Q: The target is a BolA family protein from Dictyostelia.
Target sequence: MVITTQILESRLKETFKDEKDKITIEDLSGGCGAKFQIIIGSDQFTGLGLLERHRLVNNLISDFMNDIHAVQLKTWTLSQYDEKIKQL
Starting binder sequence: SKRRRRRRERFDKEEFMEAFRRAAERHNIDIDEEQIRMVREFLEELEEEEGADFGDVVEVFFNQYKSFFAIDDDEDEKQAKKDFLRELAKIRRQ

The predicted pose of the binder on its target:
């Protein structure tokens, strides 16, 4: 099964449903061993350390990881998203 | 801030990268430059966050990058974690 940015976004939107939430997904490689960067801005991360945030997202997409070579996660609060997205 | 010793020494990016390299060699895995870059970027984000526990870093690392080690099941992952922690312990004693 080929995993697409749309598939990942649909899965993540099941949890990140707020109109203010931000989801940006980039395919970092063009086919074999698909690699993705996933950036999520959400206040659901407030009060969670960085590793707790990564665990939350990893659990949401874990069933895709057999079909994905790697994923780079950015898990930001909304204020961090506004600040950090300009630095990318 | 906790006063327990080793909090500032629990996570060191360069020690982690070296342990990662040594674990890959032990498993006869060739790690390319892109893989190294992705792992390094992950570690750099953690250095910006206080209080990262090394064990938690290893757990999240394997959840995101286990395919770099061609790990097929939970038992292989557990062994790779043990080998990685063993290599890190060796490096931290040098």
């Amino acid at each position: 099964m080929v995993i697409t940015t749309q598939i990942l976004e649909s899965r993540l939107k099941e949890t990140f449903k707020d109109e203010k939430d931000k989801i940006t997904i980039e395919d970092l490689s063009g086919g074999c061993g698909a690699k993705f960067q996933i950036i999520i801005g959400s206040d659901q991360f407030t009060g969670l350390g960085l590793l707790e945030r990564h665990r939350l997202v990893n659990n949401l997409i874990s069933d895709f990881m057999n079909d994905i070579h790697a994923v780079q996660l950015k898990t930001w609060t909304l204020s961090q998203y506004d600040e950090k997205i300009k630095q990318l | 801030s906790k006063r327990r010793r080793r909090r500032r020494e629990r996570f060191d990016k360069e020690e982690f990268m070296e342990a990662f390299r040594r674990a890959a060699e032990r498993h006869n895995i060739d790690i390319d430059e892109e893989q190294i870059r992705m792992v390094r970027e992950f570690l750099e984000e953690l250095e910006e966050e206080e209080g990262a526990d090394f064990g938690d870093v290893v757990e999240v690392f394997f959840n995101q990058y286990k395919s770099f080690f061609a790990i097929d099941d939970d038992e292989d992952e557990k062994q790779a974690k043990k080998d990685f922690l063993r290599e890190l312990a060796k490096i931290r004693r040098q």
Structures and binding effects alike are computed here; plausible as they are, none has been measured.
Trial 1 takes that starting design as the baseline and makes one mutation, E48L. Glu48 sits on the binder's helix 2 and forms a salt bridge with the target's Lys84. Real talk, is E48L predicted to be bad news for binding?

A: Yes, predicted binding suffers, so the baseline is unchanged. The model doesn't place Leu48 reliably, so its new contacts can't be read. A likely reason is charge: leucine is neutral and cannot form a salt bridge with a lysine.

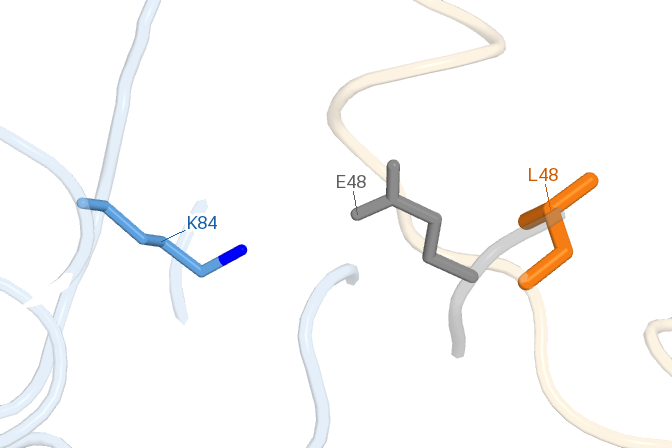
E48L laid onto the earlier design's pose, with the old side chain gray, the new one orange and the target's Lys84 blue. These views use one predicted model apiece and draw its polar contacts as dashes; the discussion ignores those that don't recur across predictions.

Q: Trial 2 pairs Q35E with Q64N. On helix 2, the binder's Gln35 only grazes the target's His69. On helix 3, Gln64 hydrogen-bonds to the target's His54 and Asn58 and lies against Asn58, Val71 and Leu73. Do these mutations compromise predicted recognition of the target?

A: No, predicted recognition improves, and the double mutant becomes the baseline. Glu35 now forms a salt bridge with the target's Lys35 and a hydrogen bond to His69. Asn64 keeps its bond to Asn58 and gives up His54, but its backbone pairs with that of Val71, and its side chain also bonds to Val71's backbone. Elsewhere, the binder's Met38 reaches the target's Leu28, while Ser67 loses a hydrogen bond to His69. The new negative charge beside a lysine probably helps, though the two mutations aren't separated.

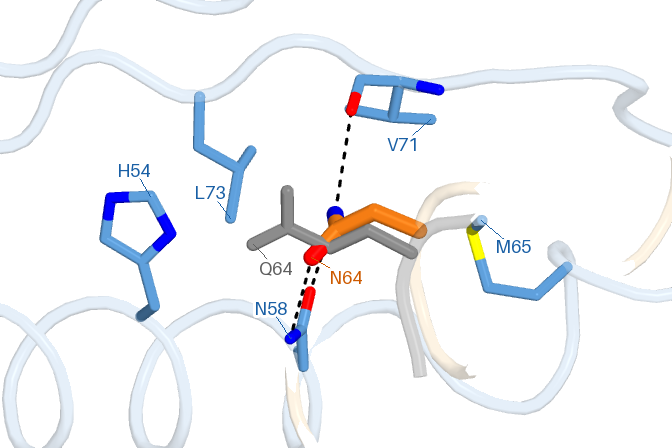
Q64N beside the target's His54, Asn58, Met65, Val71 and Leu73.

Q: Trial 3 is K66R. Lys66, on helix 3 of the binder, has only slight contact with the target's Met65 and Asn66. Would ordering K66R be expected to give me a better binder than I have now?

A: No, an equivalent binder is predicted, and the baseline stays put. Arg66 gains a hydrogen bond to the target's Asn66. Lysine and arginine are both long and positively charged, which may be why so little changes.

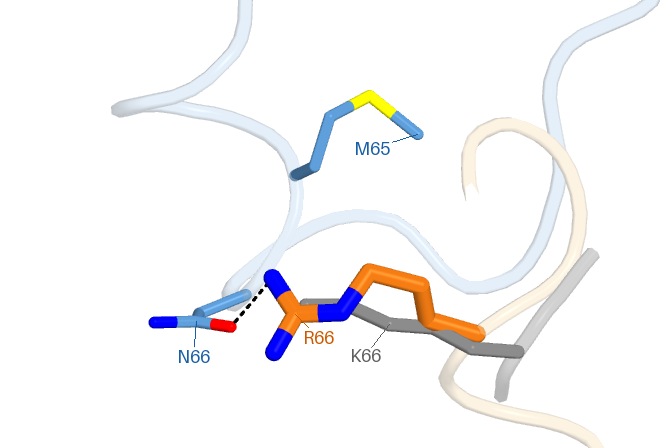
K66R beside the target's Met65 and Asn66.

Q: Trial 4 combines E41I, D53E and V57I. Glu41, on helix 2, hydrogen-bonds to the target's Gln72 and forms a salt bridge with Lys74. Asp53, in a loop, brushes the target's Leu51, and Val57, on helix 3, rests against that same leucine. Would the trio be a predicted gain or loss for binding to the target?

A: A predicted loss, so the trio is dropped. None of the three new side chains is placed reliably, which leaves no contacts to compare. Isoleucine at 41 cannot replace a charged partner for Lys74, and that may contribute, but the trial can't say which mutation does the harm.

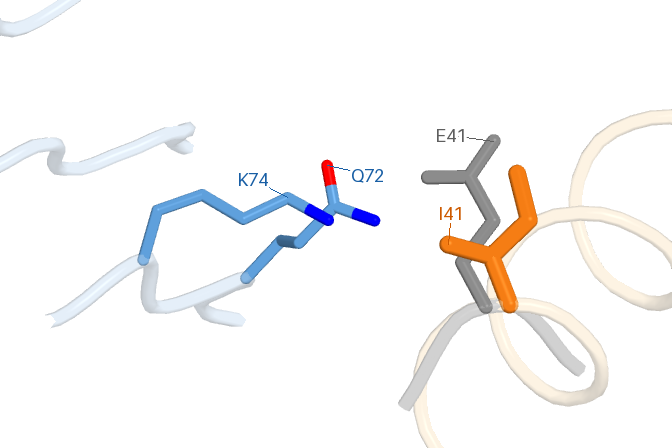
E41I laid onto the earlier design's pose, near the target's Gln72 and Lys74.

Q: Trial 5 brings R5S, N64P and K66R together. Arg5, in a loop, has no lasting contact with the target. Asn64 makes the bonds to Asn58 and Val71 described in trial 2, and Lys66 grazes Met65 and Asn66. Real talk, is this set predicted to be bad news for binding?

A: No, it's neutral news in the prediction, and the baseline is kept. Ser5 still touches nothing. Pro64 loses all of Asn64's hydrogen bonds and only skims the target's Asn58 and Met65, Arg66 lightly meets Asn66, and the binder's Met38 leaves Leu28. The contacts don't explain why so much can be lost at no predicted cost.

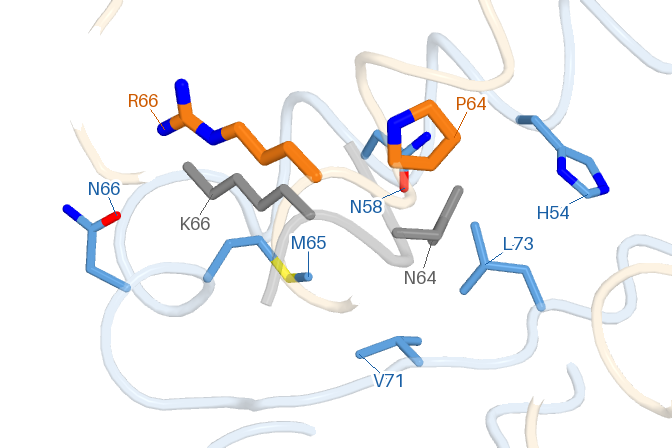
N64P and K66R beside the target's His54, Asn58, Met65, Asn66, Val71 and Leu73.

Q: Trial 6 makes N63T and S67G, both on helix 3. The binder's Asn63 has faint contact with the target's Asn58 and Met65. Ser67 hydrogen-bonds to the backbone of Ile68 and sits against His69. Do they compromise predicted recognition of the target?

A: No, recognition is predicted to improve, and both mutations join the baseline. Thr63 settles against the target's Asn58. Gly67 uses its backbone to hydrogen-bond with His69, including that residue's own backbone. The binder's Tyr65 also reaches Val71, while Glu45 loses a salt bridge with Lys74. Having no side chain, glycine may allow a closer backbone approach, but the credit is shared with N63T.

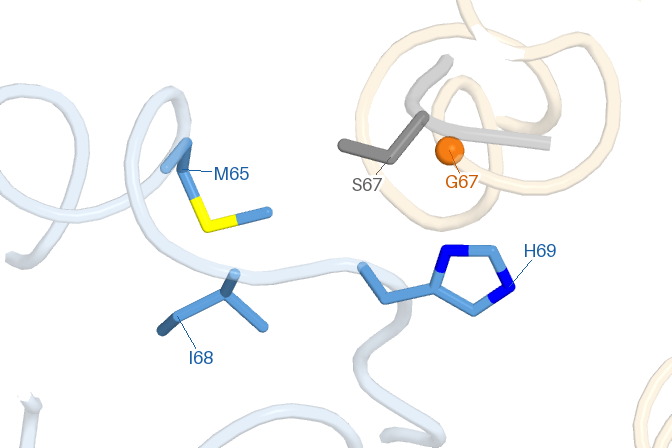
S67G beside the target's Met65, Ile68 and His69.

Q: Trial 7 tries N64L with K66F. Asn64 bonds to the target's Asn58 and to Val71's backbone, and touches Leu73. Lys66 hydrogen-bonds to Asn66. Would ordering this pair be expected to give me a better binder than I have now?

A: No, a worse binder is predicted, and the pair is not carried forward. Leu64 has only marginal contact with the target's Met65 and Val71, and Phe66 finds no lasting partner. Contacts from the binder's Met38, Leu46 and Glu49 disappear too, though Phe42 gains Leu50. Swapping two polar side chains for greasy ones probably suits this polar edge poorly. Trial 5 lost the same bonds at 64 without a predicted penalty, so those bonds alone don't account for the drop.

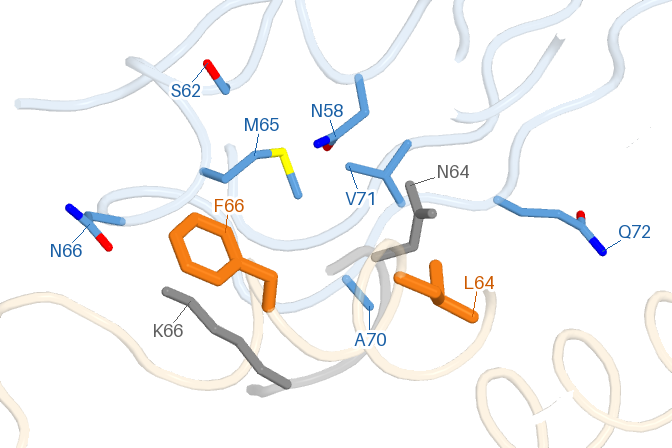
N64L and K66F beside the target's Asn58, Ser62, Met65, Asn66, Ala70, Val71 and Gln72.

Q: Trial 8 is F68Y. Phe68, on helix 3, lies against the target's His69 and Ala70. Would F68Y be a predicted gain or loss for binding to the target?

A: A predicted loss, and Phe68 stays in the baseline. Tyr68 still meets Ala70 but no longer His69. Elsewhere the binder's Glu34 loses its salt bridge with Lys35, and Glu35 and Glu45 lose hydrogen bonds to His69 and Trp76, while Asn64 gains one to His54. The likely culprit is tyrosine's added polar hydroxyl, in a spot that phenylalanine fills with purely nonpolar surface.

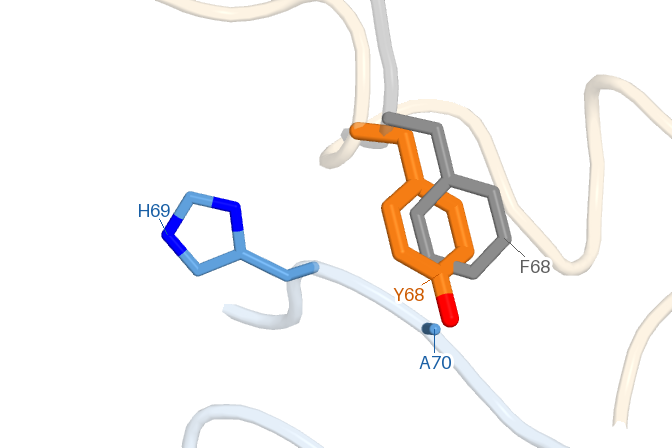
F68Y beside the target's His69 and Ala70.

Q: Trial 9 is A52V. Ala52, in the loop between the binder's helices 2 and 3, just grazes the target's Leu51. Real talk, is A52V predicted to be bad news for binding?

A: No, good news: predicted binding rises, and A52V enters the baseline. Val52 itself still only grazes Leu51. The binder's Phe42 now reaches that leucine as well, while Tyr65 lets go of Val71. Valine's larger nonpolar side chain may help near a leucine, but these small shifts hardly explain the improvement.

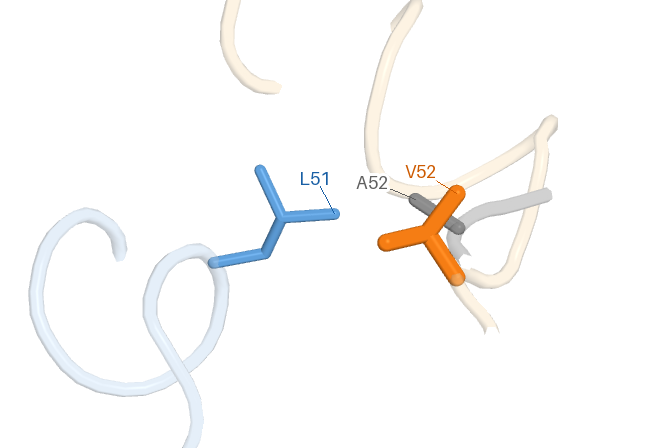
A52V beside the target's Leu51.

Q: Trial 10 combines K66R and K82R. Lys66 now hydrogen-bonds to the target's Asn66 and to the backbone of Met65. Lys82, on helix 4, is clear of the target. Do they compromise predicted recognition of the target?

A: No, predicted recognition is unaffected, and the baseline remains as it is. Arg66 keeps both hydrogen bonds and rests against Met65 and Asn66, while Arg82 stays clear of the target. Both swaps preserve positive charge, which fits the flat result.

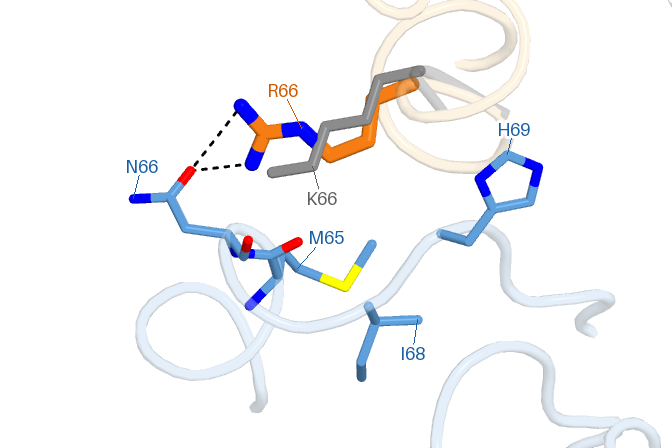
K66R beside the target's Met65, Asn66, Ile68 and His69.

Q: Trial 11 makes R37S and F68S. Arg37, on helix 2, brushes the target's Gln72. Phe68 covers His69 and Ala70. Would ordering both be expected to give me a better binder than I have now?

A: No, a worse binder is predicted, so neither mutation is kept. Ser37 touches nothing. Ser68 hydrogen-bonds to the target's His69 and stays against it, but loses Ala70. The binder's Glu45 also leaves Leu50, and Glu59 loses its salt bridge with Arg55. Serine's small polar side chain probably can't replace phenylalanine's nonpolar surface, though R37S may share the blame.

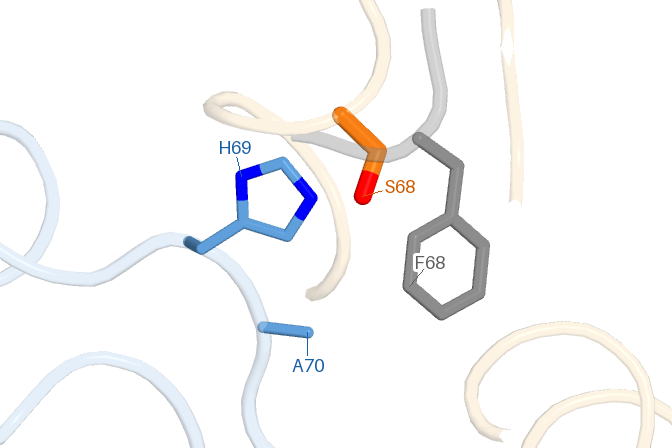
F68S beside the target's His69 and Ala70.

Q: Trial 12 pairs L46Y with E59T. Leu46, on helix 2, nestles against the target's Leu50 and Leu51. Glu59, on helix 3, forms a salt bridge with Arg55. Would the pair be a predicted gain or loss for binding to the target?

A: A loss, and a large one in the prediction; the baseline stands. Neither new side chain has a trustworthy position. Tyrosine is bulkier and more polar than leucine, and threonine has no charge to offer an arginine. Either change could plausibly hurt, and nothing here separates them.

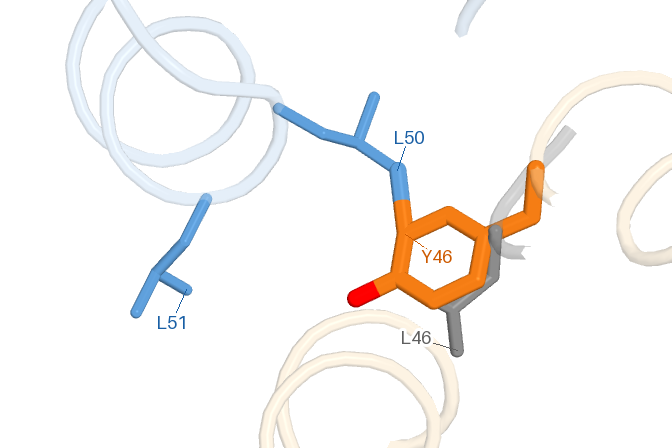
L46Y beside the target's Leu50 and Leu51.

Q: Trial 13 makes E41V and E45D, both on helix 2. Glu41 hydrogen-bonds to the target's Gln72 and pairs with Lys74. Glu45 lies against Leu50 and hydrogen-bonds to Trp76. Real talk, are they predicted to be bad news for binding?

A: No, it's neutral news by prediction, and the baseline doesn't move. Val41 keeps contact with Gln72 only, while Asp45 forms a salt bridge with Lys74. The binder's Asn64 also gains a bond to His54. Asp45 may make up for the charge lost at 41, since Lys74 still has an acidic partner.

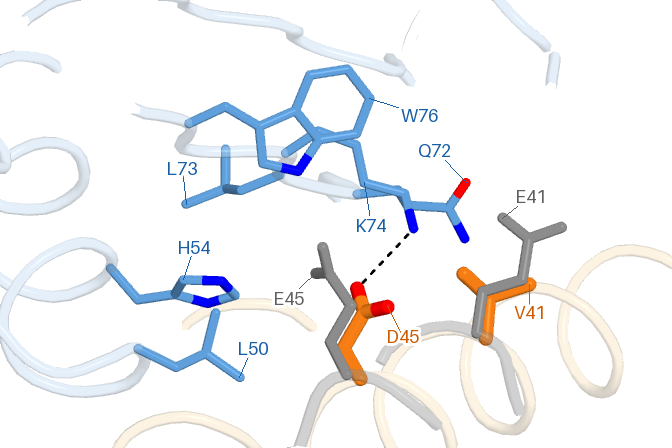
E41V and E45D beside the target's Leu50, His54, Gln72, Leu73, Lys74 and Trp76.

Q: Trial 14 is E41S alone. The old Glu41 contacts are the same: Gln72 and Lys74 on the target. Does E41S compromise predicted recognition of the target?

A: No, recognition is predicted to be unaffected, and Glu41 remains in the baseline. Ser41 hydrogen-bonds to Lys74, the binder's Glu45 picks up a salt bridge with that lysine, and Asn64 bonds to His54. Again, a neighboring acid may cover for the missing charge.

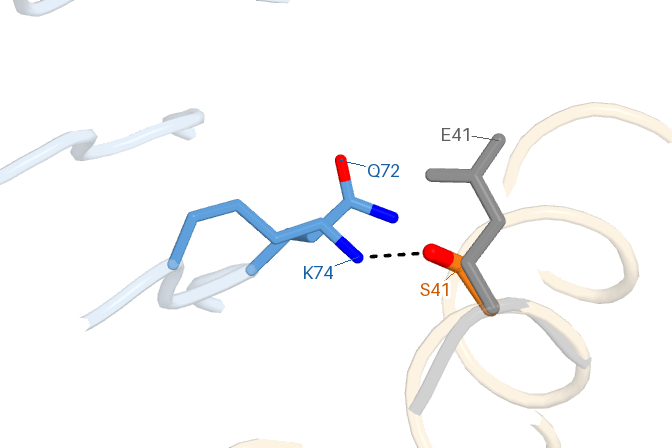
E41S beside the target's Gln72 and Lys74.

Q: Trial 15 combines F42L and F68D. Phe42, on helix 2, rests against the target's Leu51 and His54, and Phe68 against His69 and Ala70. Would ordering this pair be expected to give me a better binder than I have now?

A: No, a far worse binder is predicted, and the pair is discarded. Leu42 scarcely meets His54, and Asp68 keeps His69 but not Ala70. The binder's Met38, Leu46 and Glu49 also lose contacts, which outnumber new ones from Asn64 and Tyr65. Both mutations remove aromatic surface, and aspartate adds a charge where the baseline is nonpolar; their shares can't be told apart.

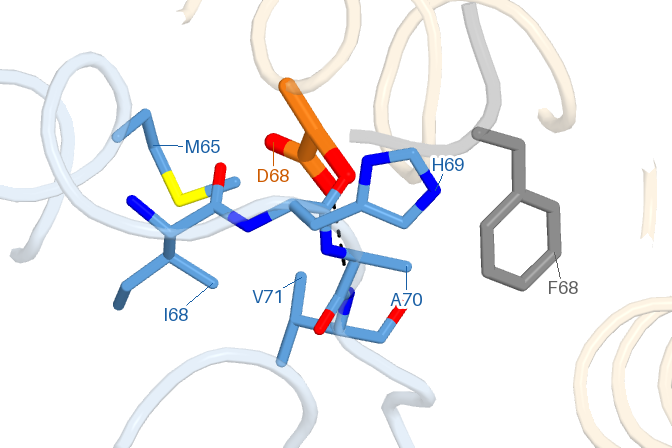
F68D, with the old binder laid onto the new pose, beside the target's Met65, Ile68, His69, Ala70 and Val71.

Q: Trial 16 is E49K. Glu49, in the loop just after helix 2, touches the target's Gly49 and Leu50 and hydrogen-bonds to Leu50's backbone. Would E49K be a predicted gain or loss for binding to the target?

A: A predicted loss, and Glu49 is retained. Lys49 still lies against Leu50, but the hydrogen bond is gone, and the neighboring Glu48 loses its salt bridge with Lys84. Reversing the charge probably hurts here, on a side of the binder that meets target lysines with acids.

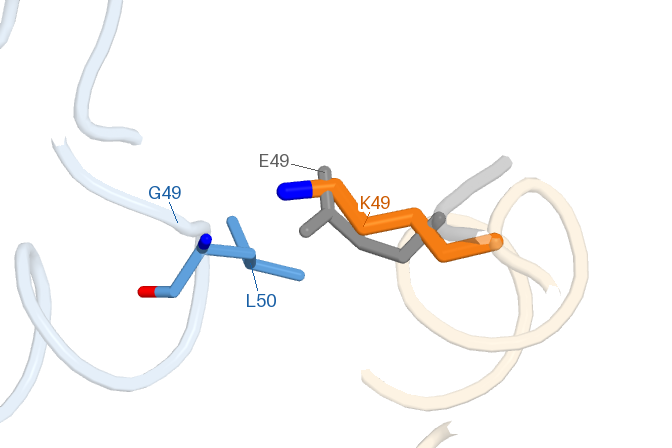
E49K beside the target's Gly49 and Leu50.

Q: Trial 17 brings together E45D, K66R and D72R. Glu45 touches the target's Leu50 and bonds to Trp76. Lys66 bonds to Asn66 and Met65's backbone. Asp72, in a loop after helix 3, has no lasting contact. Real talk, is this trio predicted to be bad news for binding?

A: No, good news: binding is predicted to rise, and all three enter the baseline. Asp45 forms a salt bridge with the target's Lys74, Arg66 keeps its bond to Asn66, and Arg72 just reaches Asn66. The binder's Tyr65 also meets Ala70. E45D and K66R each appeared in earlier neutral trials, so D72R or the combination may matter, but its faint contact doesn't settle the question.

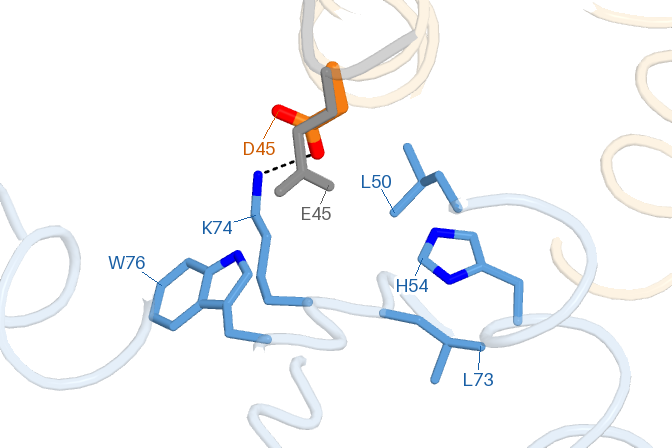
E45D beside the target's Leu50, His54, Leu73, Lys74 and Trp76.

Q: Trial 18 makes E41S and F68I. Glu41 bonds to the target's Gln72 and Lys74, and Phe68 covers His69 and Ala70. Do they compromise predicted recognition of the target?

A: No, predicted recognition is unaffected, and the baseline is kept. Ser41 bonds to Lys74, and Ile68 only skims His69. The binder's Glu34, Met38 and Tyr65 pick up contacts with Leu28 and Val71, which may compensate. Isoleucine is also nonpolar, like the phenylalanine it replaces.

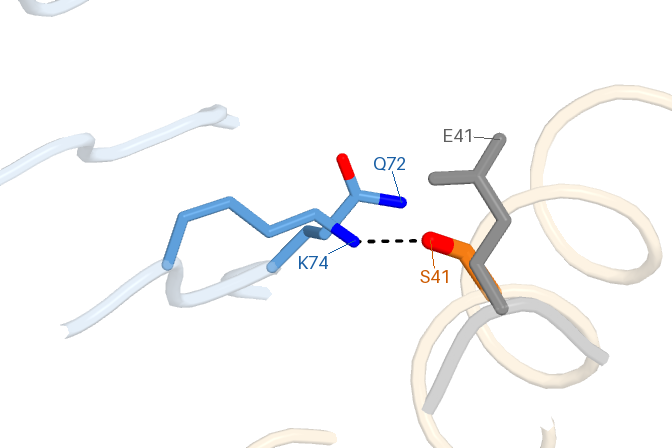
E41S beside the target's Gln72 and Lys74.

Q: Which design comes out best?

A: The one from trial 17, predicted to bind far better than the start. It carries Q35E, E45D, A52V, N63T, Q64N, K66R, S67G and D72R.
Final binder sequence: SKRRRRRRERFDKEEFMEAFRRAAERHNIDIDEEEIRMVREFLEDLEEEEGVDFGDVVEVFFTNYRGFFAIRDDEDEKQAKKDFLRELAKIRRQ

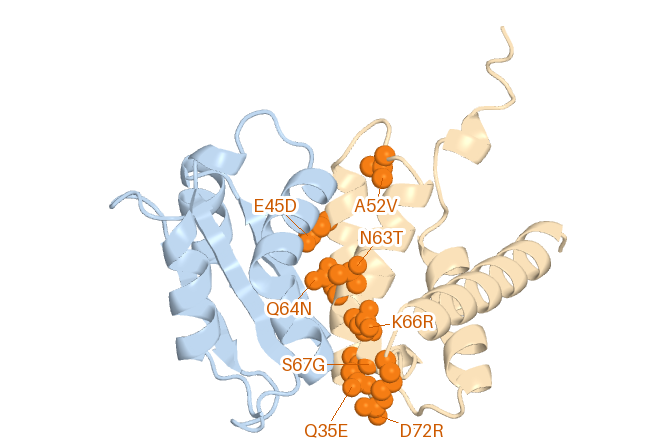
The whole final complex, with the target pale blue, the binder pale orange and the side chains that differ from the start as orange spheres.

Q: So what does this target want from a binder?

A: First, the predictions favor acids facing its basic residues. In the final model, binder residues 32, 34 and 35 meet Lys35, 41 and 45 meet Lys74, 48 meets Lys84, and 56 and 59 meet Arg55. Glu48 and Glu49 are the clearest to keep, since E48L and E49K each lower predicted binding alone. Position 41 is more forgiving: serine is tolerated, perhaps because residue 45 can also serve Lys74.

Second, they favor nonpolar side chains around the target's Leu50, Leu51 and His54. Phe42, Leu46 and Val60 fill that role, and A52V helps nearby. The warnings against changing 42 and 46 come from paired mutations, so they are less certain.

Third, position 68 should stay nonpolar, against His69 and Ala70. Tyrosine is predicted to hurt by itself, serine and aspartate do so in company, and isoleucine passes alongside E41S.

Finally, along the target's stretch from Asn66 to Val71, the predictions favor glycine at 67, tested only with N63T, and a long, positively charged side chain at 66. Asn64 bonds well there but isn't proven essential, since proline was tolerated in its trial. The things to avoid are lost or reversed charge at 48 and 49, polar groups at 68, and greasy replacements at 64 and 66 together.